# A nanobody against a Leptolyngbyaceae DUF4327 family protein

Target, a DUF4327 family protein: MNQQVIHPMVKLQRQVRSLLDSKLLKPTDSLWKIALLYGDDWSFWKQELLAYDFTMQDPVSELLAVESWEDDGEE

Starting nanobody, numbered sequentially: QVQLVESGGGVVQTGDSLMLSCTVSGHILGSYAAGWFRQTPRKQREFVAAIWDDSGRTIYGNSVKGRFTVSRDNAKNMVYLRMNSLKPEDTAVYFCAVVAVVLDDDSGGEPQLYWGQGTQVTVSS

Folding the sequences together gives this model.
């Protein structure tokens, strides 16, 4: 049982990229616009975004530009 | 505090139309988006439709696209969902939701997602 563990932010990026591909979001849309699409899951994703120093006014394209994620638990 | 109150739910027949309304009240400093979700027992709320305040752009879930229309009237602080060609599988509790900045919330000025109480829509075959 060697299931790949996908970093939560990579999972978010994939979901958001799918929304862009479907024209449900634009690259210039602010991150808060995904709140209404995530519904009950939004509080979790908002906290993750804030933990990585995003603001809700940052564009979706900024989230998608990140190529690797590092946990802040290490200096 | 913000309050969202849905109305217009009820029992209808397959093929009928129904319009839901959502009254949004409270000390809102900025309204950003509004939308609708629905929930059946033992399931998470399903996305139905959304409209963004800055563009008026609308988005629909695949199961309702072409049948439902979301709209808003910012002068009246109302959000609407017109549901046409209703099917038994549309039976659910429908929730209004808004993304807004309100006075005296814990957001620190960030937009937050707020929910209404829900209104029951039942579609008989």
């Amino acid at each position: 049982m060697n299931q790949q563990v996908i970093h939560p932010m990579v999972k978010l990026q994939r979901q958001v990229r799918s929304l862009l591909d479907s024209k449900l979001l634009k690259p210039t849309d602010s991150l808060w616009k995904i709140a209404l699409l995530y519904g009950d899951d939004w509080s979790f994703w908002k906290q993750e975004l804030l933990a990585y120093d995003f603001t809700m006014q940052d564009p979706v394209s900024e989230l998608l530009a990140v190529e690797s994620w590092e946990d802040d638990g290490e200096e | 505090q913000v309050q969202l109150v849905e109305s217009g739910g009820g029992v209808v027949q397959t093929g009928d139309s129904l319009m839901l309304s959502c009254t949004v009240s409270g000390h809102i400093l900025g309204s950003y988006a509004a939308g609708w979700f629905r929930q059946t027992p033992r399931k998470q709320r399903e996305f139905v439709a959304a409209i963004w305040d800055d563009s008026g752009r609308t988005i629909y879930g695949n199961s309702v696209k072409g049948r439902f229309t979301v709209s808003r009237d910012n002068a009246k602080n109302m959000v609407y969902l017109r549901m046409n060609s209703l099917k038994p599988e549309d039976t659910a509790v429908y929730f209004c939701a808004v993304v807004a900045v309100v006075l005296d919330d814990d957001s620190g000025g960030e937009p937050q997602l707020y929910w209404g109480q829900g209104t029951q829509v039942t579609v008989s075959s």

All structures and outcomes here are computational predictions, not measurements.

## The CDR loops and the target's lysines

Is it true that Asp54Glu + Gln112Ala would leave modelled binding unaffected?

Prediction: Yes, essentially unaffected. The longer glutamate in CDR2 loses Asp54's salt bridge to target Lys33, and alanine in CDR3 gives up a marginal contact with target Lys46, suggesting neither is essential here. The starting design remains the parent, which only an improved mutant replaces.

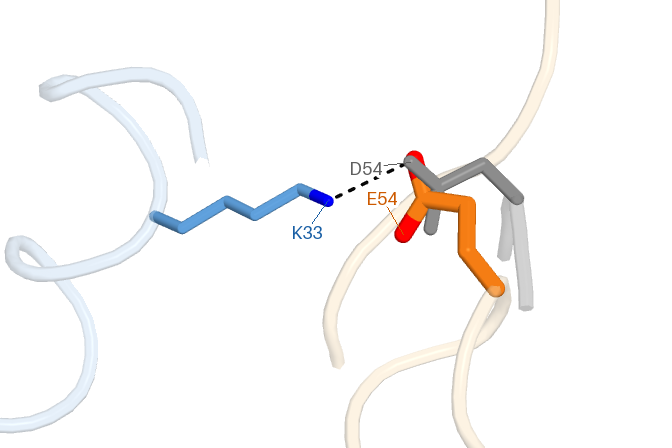
Asp54Glu near target Lys33, with the old side chain gray, the new one orange and the target blue. These views use one predicted model apiece and draw its polar contacts as dashes; the discussion ignores those that don't recur across predictions.

For Tyr32Trp + Gln112Leu, which way does computed binding move?

Prediction: Upward, and this mutant becomes the parent. Binder position 32, in CDR1, stops packing against target Trp32, while Leu112 only grazes target Lys46, as glutamine did. The benefit may be indirect: binder Asp53 and Glu110 gain salt bridges to target Lys33 and Lys46, respectively.

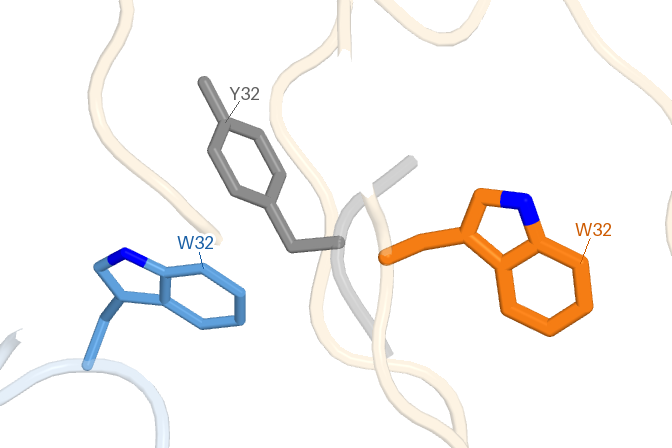
Binder Tyr32Trp beside the target's Trp32.

Should Ala34Ser + Pro111Tyr be considered a downgrade from the parent?

Prediction: No, essentially a lateral move. Tyr111 keeps proline's contact with target Trp32, reaches target Met56, and forms hydrogen bonds with target Gln57 and, through the backbone, Trp42. Position 34 still only brushes target Leu36. The contacts do not explain the flat result, and the parent stays.

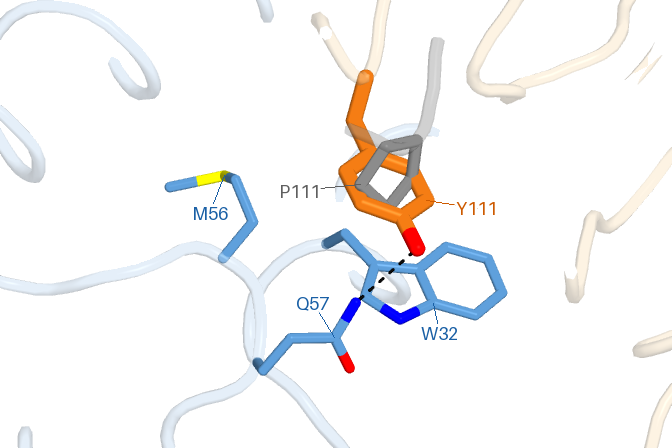
Pro111Tyr among target Trp32, Met56 and Gln57.

## The target's leucine patch and charged rim

With Ile59Thr + Val99Pro, would the binder be expected to hold on more firmly?

Prediction: No, far less firmly, and no reliable pose emerges. In the parent, Ile59 rests on target Leu24 and Leu37, and Val99 on target Trp32 and Leu36. Polar threonine may suit the leucines poorly, or proline may distort the base of CDR3.

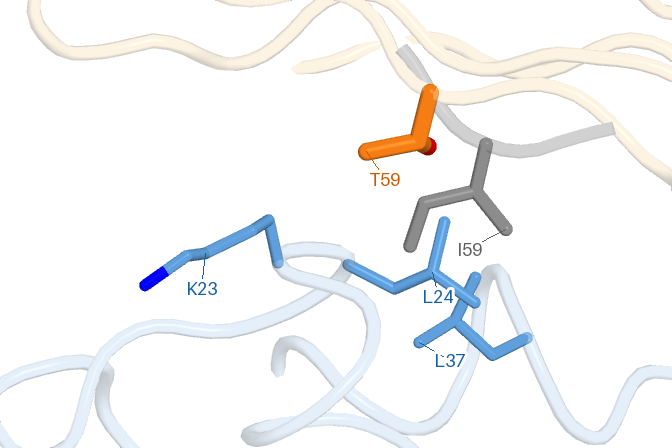
Ile59Thr near target Lys23, Leu24 and Leu37.

Is Gly35Leu + Gly109Gln predicted to bind worse than the parent?

Prediction: Yes, far worse, with no convincing placement on the target. Gly35 lies just within reach of target Leu36, and Gly109 makes no lasting contact. Glycine fits tight spaces and unusual backbone angles, so either replacement might disturb the binder's shape.

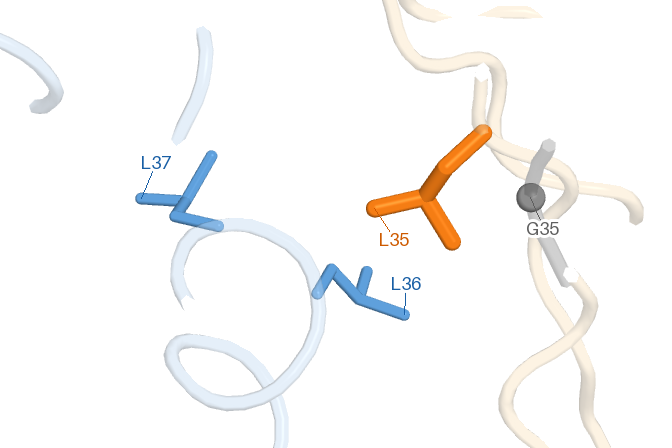
Gly35Leu beside target Leu36 and Leu37.

The budget covers only mutants that improve predicted binding. Does Asp54Tyr + Glu110Val qualify?

Prediction: It does not; binding falls steeply and the pose becomes uncertain. In this parent, Asp54 pairs with target Lys26 and Glu110 with target Lys46. Removing both negative charges probably costs attraction to these lysines.

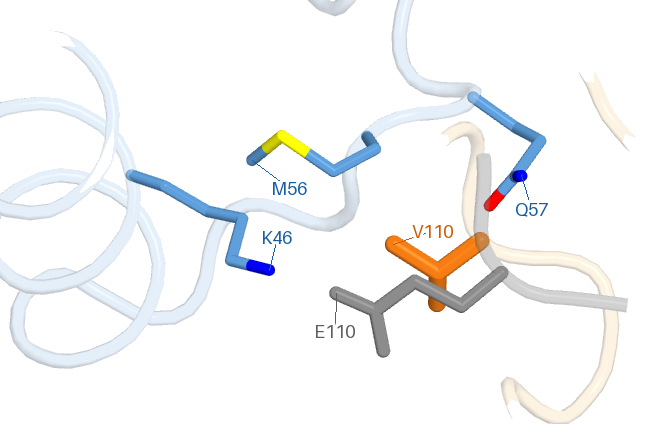
Glu110Val near target Lys46, Met56 and Gln57.

## Around the target's tryptophans

Would Ala33Gly + Pro111Tyr leave modelled binding unchanged?

Prediction: No, binding rises, and both mutations are carried forward. Gly33 loosens alanine's contact with target Trp32 and Leu36. Tyr111 spans target Trp32 and Met56, with a backbone hydrogen bond to target Trp42, and binder Trp52 now meets target Trp32 too. Since the same tyrosine brings no gain alongside Ala34Ser, removing the methyl group at 33 may help the rings settle.

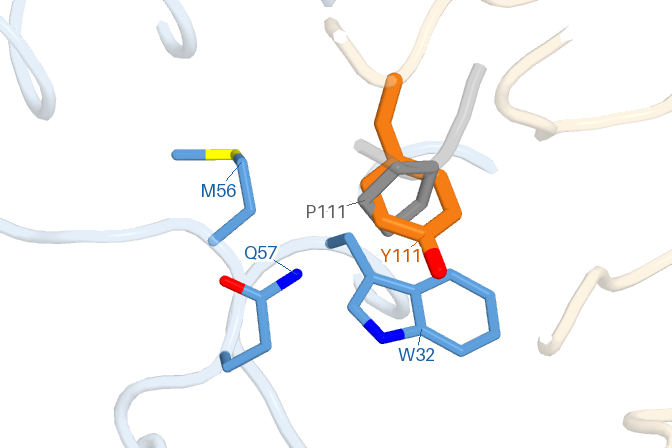
Pro111Tyr with target Trp32, Met56 and Gln57.

In which direction, if any, does Trp32Phe + Leu112Tyr shift computed binding?

Prediction: Downward. Either ring at binder position 32 only skims target Trp32. Tyr112 drops leucine's faint contact with target Trp42, and binder Ser31 stops packing against target Trp32. These small changes do not clearly explain the decline.

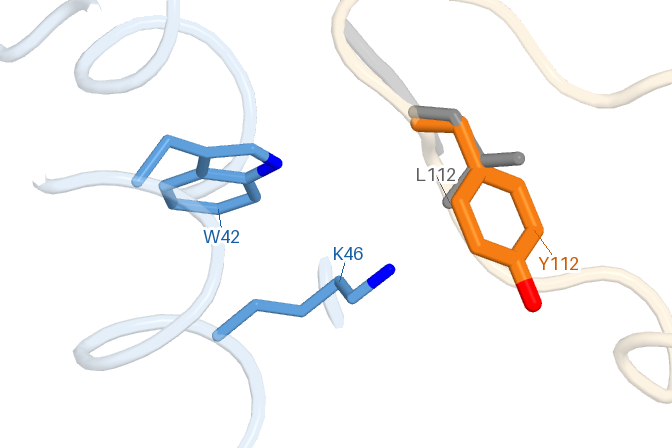
Leu112Tyr near target Trp42 and Lys46.

Does Trp52Val + Leu113His count as a downgrade?

Prediction: Yes, a large one. Trp52 in CDR2 covers target Trp32, Lys33 and Leu36, whereas the small valine reaches only the lysine. His113 keeps leucine's contacts with target Gly39 and Trp42 but is more polar. Binder Asp54's salt bridge and Tyr111's backbone hydrogen bond also disappear, so several losses may add up.

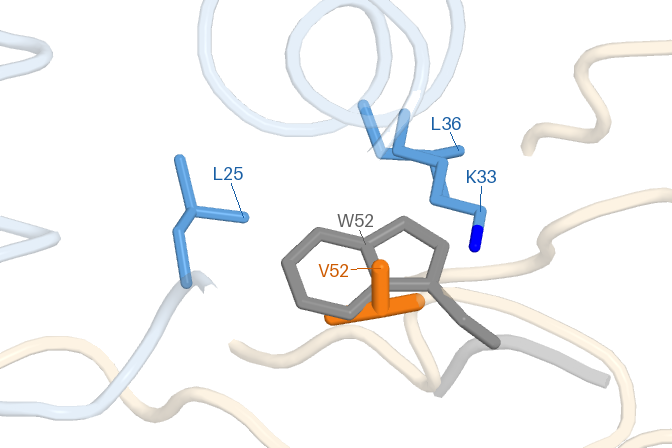
Trp52Val near target Leu25, Lys33 and Leu36, with the parent laid onto the mutant's pose.

Would Ile59Leu + Tyr111Asn give a firmer modelled grip?

Prediction: No, a weaker one. Leu59 still lies against target Leu24 and Leu37, but Asn111 loses tyrosine's contacts with target Trp32, Met56 and Trp42 and merely grazes target Lys46. The missing ring is the likelier cause.

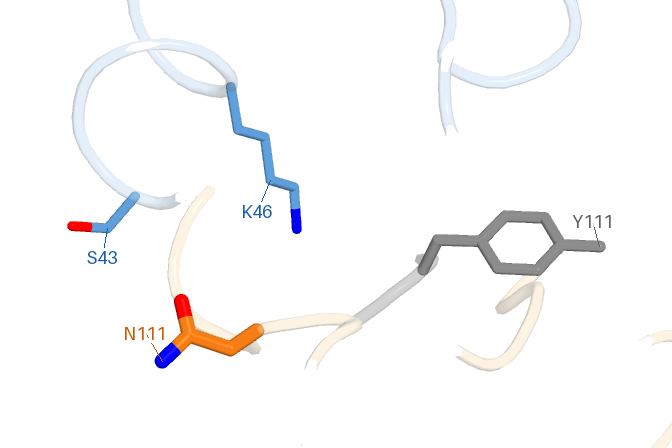
Tyr111Asn near target Ser43 and Lys46, with the parent laid onto the mutant's pose.

Is Tyr111Trp + Leu113Asn expected to bind worse than the parent?

Prediction: Yes, much worse. Trp111 still covers target Trp32 and Met56, though its backbone hydrogen bond moves from target Trp42 to Lys46. Asn113 scarcely reaches target Gly39 and Trp42, suggesting that a polar amide cannot replace leucine's hydrophobic packing.

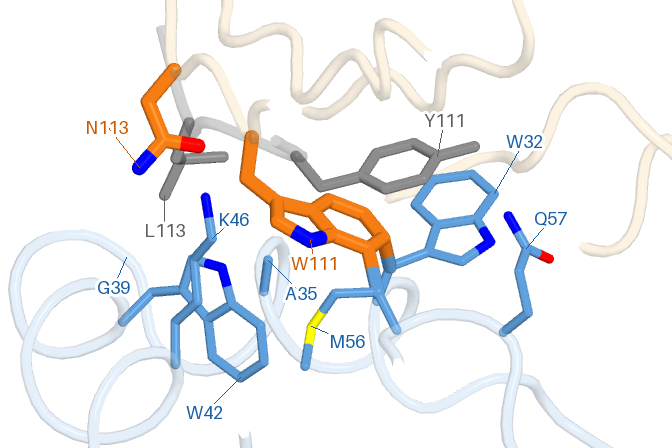
Tyr111Trp + Leu113Asn among target residues including Trp32, Gly39, Trp42 and Met56.

If only gains in predicted binding are funded, does Ala34Ser + Trp52Phe qualify?

Prediction: It qualifies; binding goes up, and this mutant becomes the parent. Phe52 keeps tryptophan's contacts with target Trp32, Lys33 and Leu36, and Ser34 stays at the fringe of target Leu36. The smaller ring may fit more comfortably, but the unchanged contacts cannot show which mutation helps.

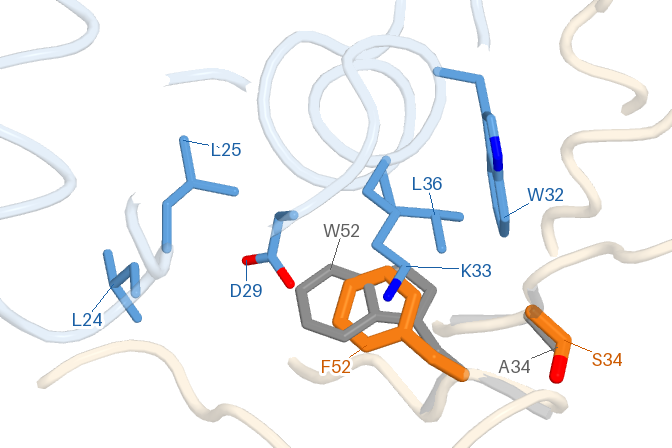
Ala34Ser + Trp52Phe among target residues including Trp32, Lys33 and Leu36.

## The CDR2 face and CDR3 position 111

Is it true that Ala50Met + Tyr111Thr would make no difference to computed binding?

Prediction: No, binding drops sharply, and no dependable pose is found. Ala50 sits against target Leu36, where methionine may be too bulky. Threonine also lacks the ring with which Tyr111 spans target Trp32 and Met56.

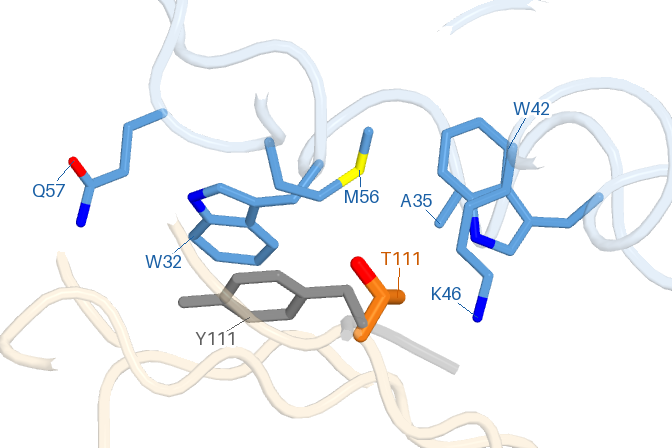
Tyr111Thr among target residues including Trp32, Trp42 and Met56.

For Ala50Val + Arg57Asn, what is the direction of any modelled change in binding?

Prediction: Steeply downward. Arg57, despite nearby positive charges, packs along target Lys26 and forms a salt bridge with target Asp29. The short, neutral asparagine only brushes that lysine. Val50 still touches target Leu36, but binder Phe52 no longer does, possibly through crowding.

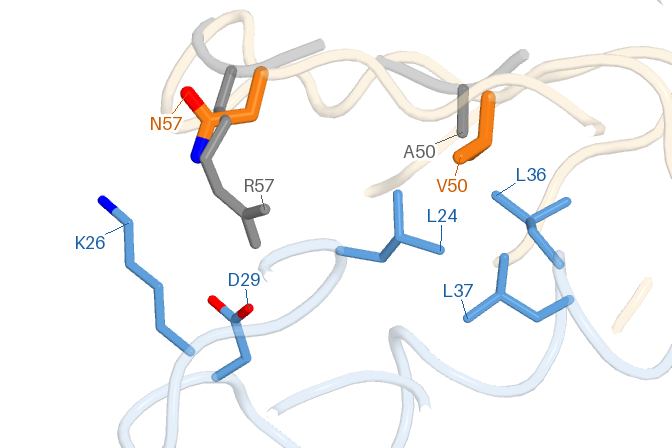
Ala50Val + Arg57Asn among target residues including Lys26, Asp29 and Leu36.

Should Ser34Gln + Tyr111Phe be regarded as a step down from the parent?

Prediction: Yes, a large step. Phe111 contacts target Trp32, Met56 and Gln57, but its backbone hydrogen bond switches from target Trp42 to Lys46. Gln34, like serine, hardly meets target Leu36. Glutamine's bulk or the missing hydroxyl could be responsible; the contacts leave this open.

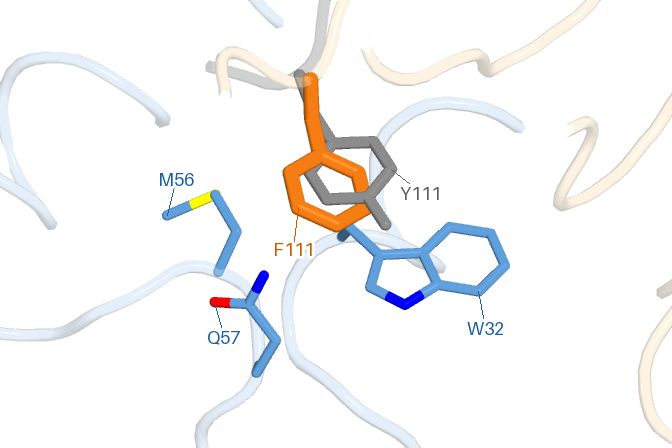
Tyr111Phe beside target Trp32, Met56 and Gln57.

With Arg57Ser + Leu113Ser, would the modelled binder hold the target more tightly?

Prediction: No, far less tightly, and it cannot be placed reliably. Serine is small and uncharged, so it probably replaces neither Arg57's salt bridge to target Asp29 nor Leu113's packing against target Gly39 and Trp42.

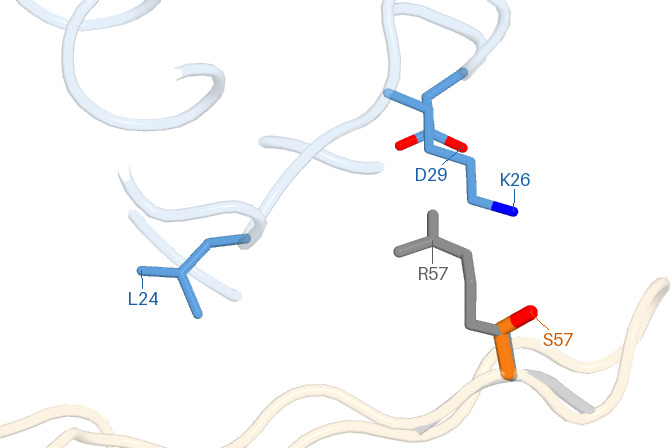
Arg57Ser near target Leu24, Lys26 and Asp29, with the mutant laid onto the parent's pose.

Is Phe52Trp + Tyr111Pro worse than the parent in computed binding?

Prediction: Yes, far worse. Both mutations restore starting residues. Trp52 now touches only target Lys33, losing target Trp32 and Leu36. Pro111 keeps contact with target Trp32 and Met56, but its backbone hydrogen bond goes to target Lys46 instead of Trp42. Either change may contribute.

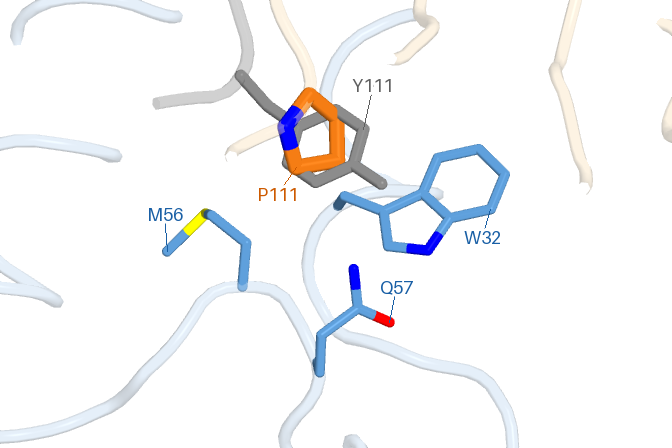
Tyr111Pro beside target Trp32, Met56 and Gln57.

## The whole interface

The best design carries Tyr32Trp + Ala33Gly + Ala34Ser + Trp52Phe + Pro111Tyr + Gln112Leu. It is predicted to bind far better than the start, with a confidently modelled interface.

Final sequence: QVQLVESGGGVVQTGDSLMLSCTVSGHILGSWGSGWFRQTPRKQREFVAAIFDDSGRTIYGNSVKGRFTVSRDNAKNMVYLRMNSLKPEDTAVYFCAVVAVVLDDDSGGEYLLYWGQGTQVTVSS

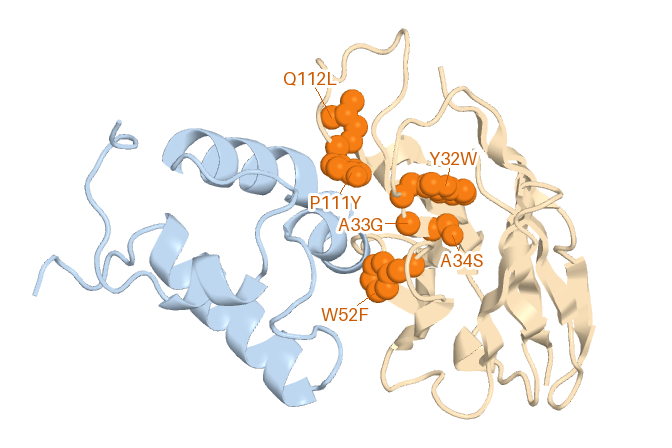
The final complex, with the target pale blue, the binder pale orange and the mutated side chains as orange spheres.

The predictions favor hydrophobic cover over target Trp32, Leu36 and Leu37, supplied by binder Phe52, Ile59, Val99 and a small Ala50, together with the unmutated framework residues Phe37 and Phe47. In CDR3 they favor Tyr111, in company with Gly33 in CDR1, across target Trp32 and Met56, and Leu113 against target Gly39 and Trp42. Around this core they favor complementary charges: binder Arg45, Asp54, Arg57 and Glu110 pair with target Asp40, Lys33, Asp29 and Lys46, respectively.

The predictions disfavor bulk at binder positions 34, 35 and 50, a small side chain at 52, polar residues at 59 and 113, proline at 99, and replacing Tyr111 once it is established. They also disfavor removing the charge at 57, or at 54 and 110 together. Because every mutant changes two residues, each preference for a single position remains an inference.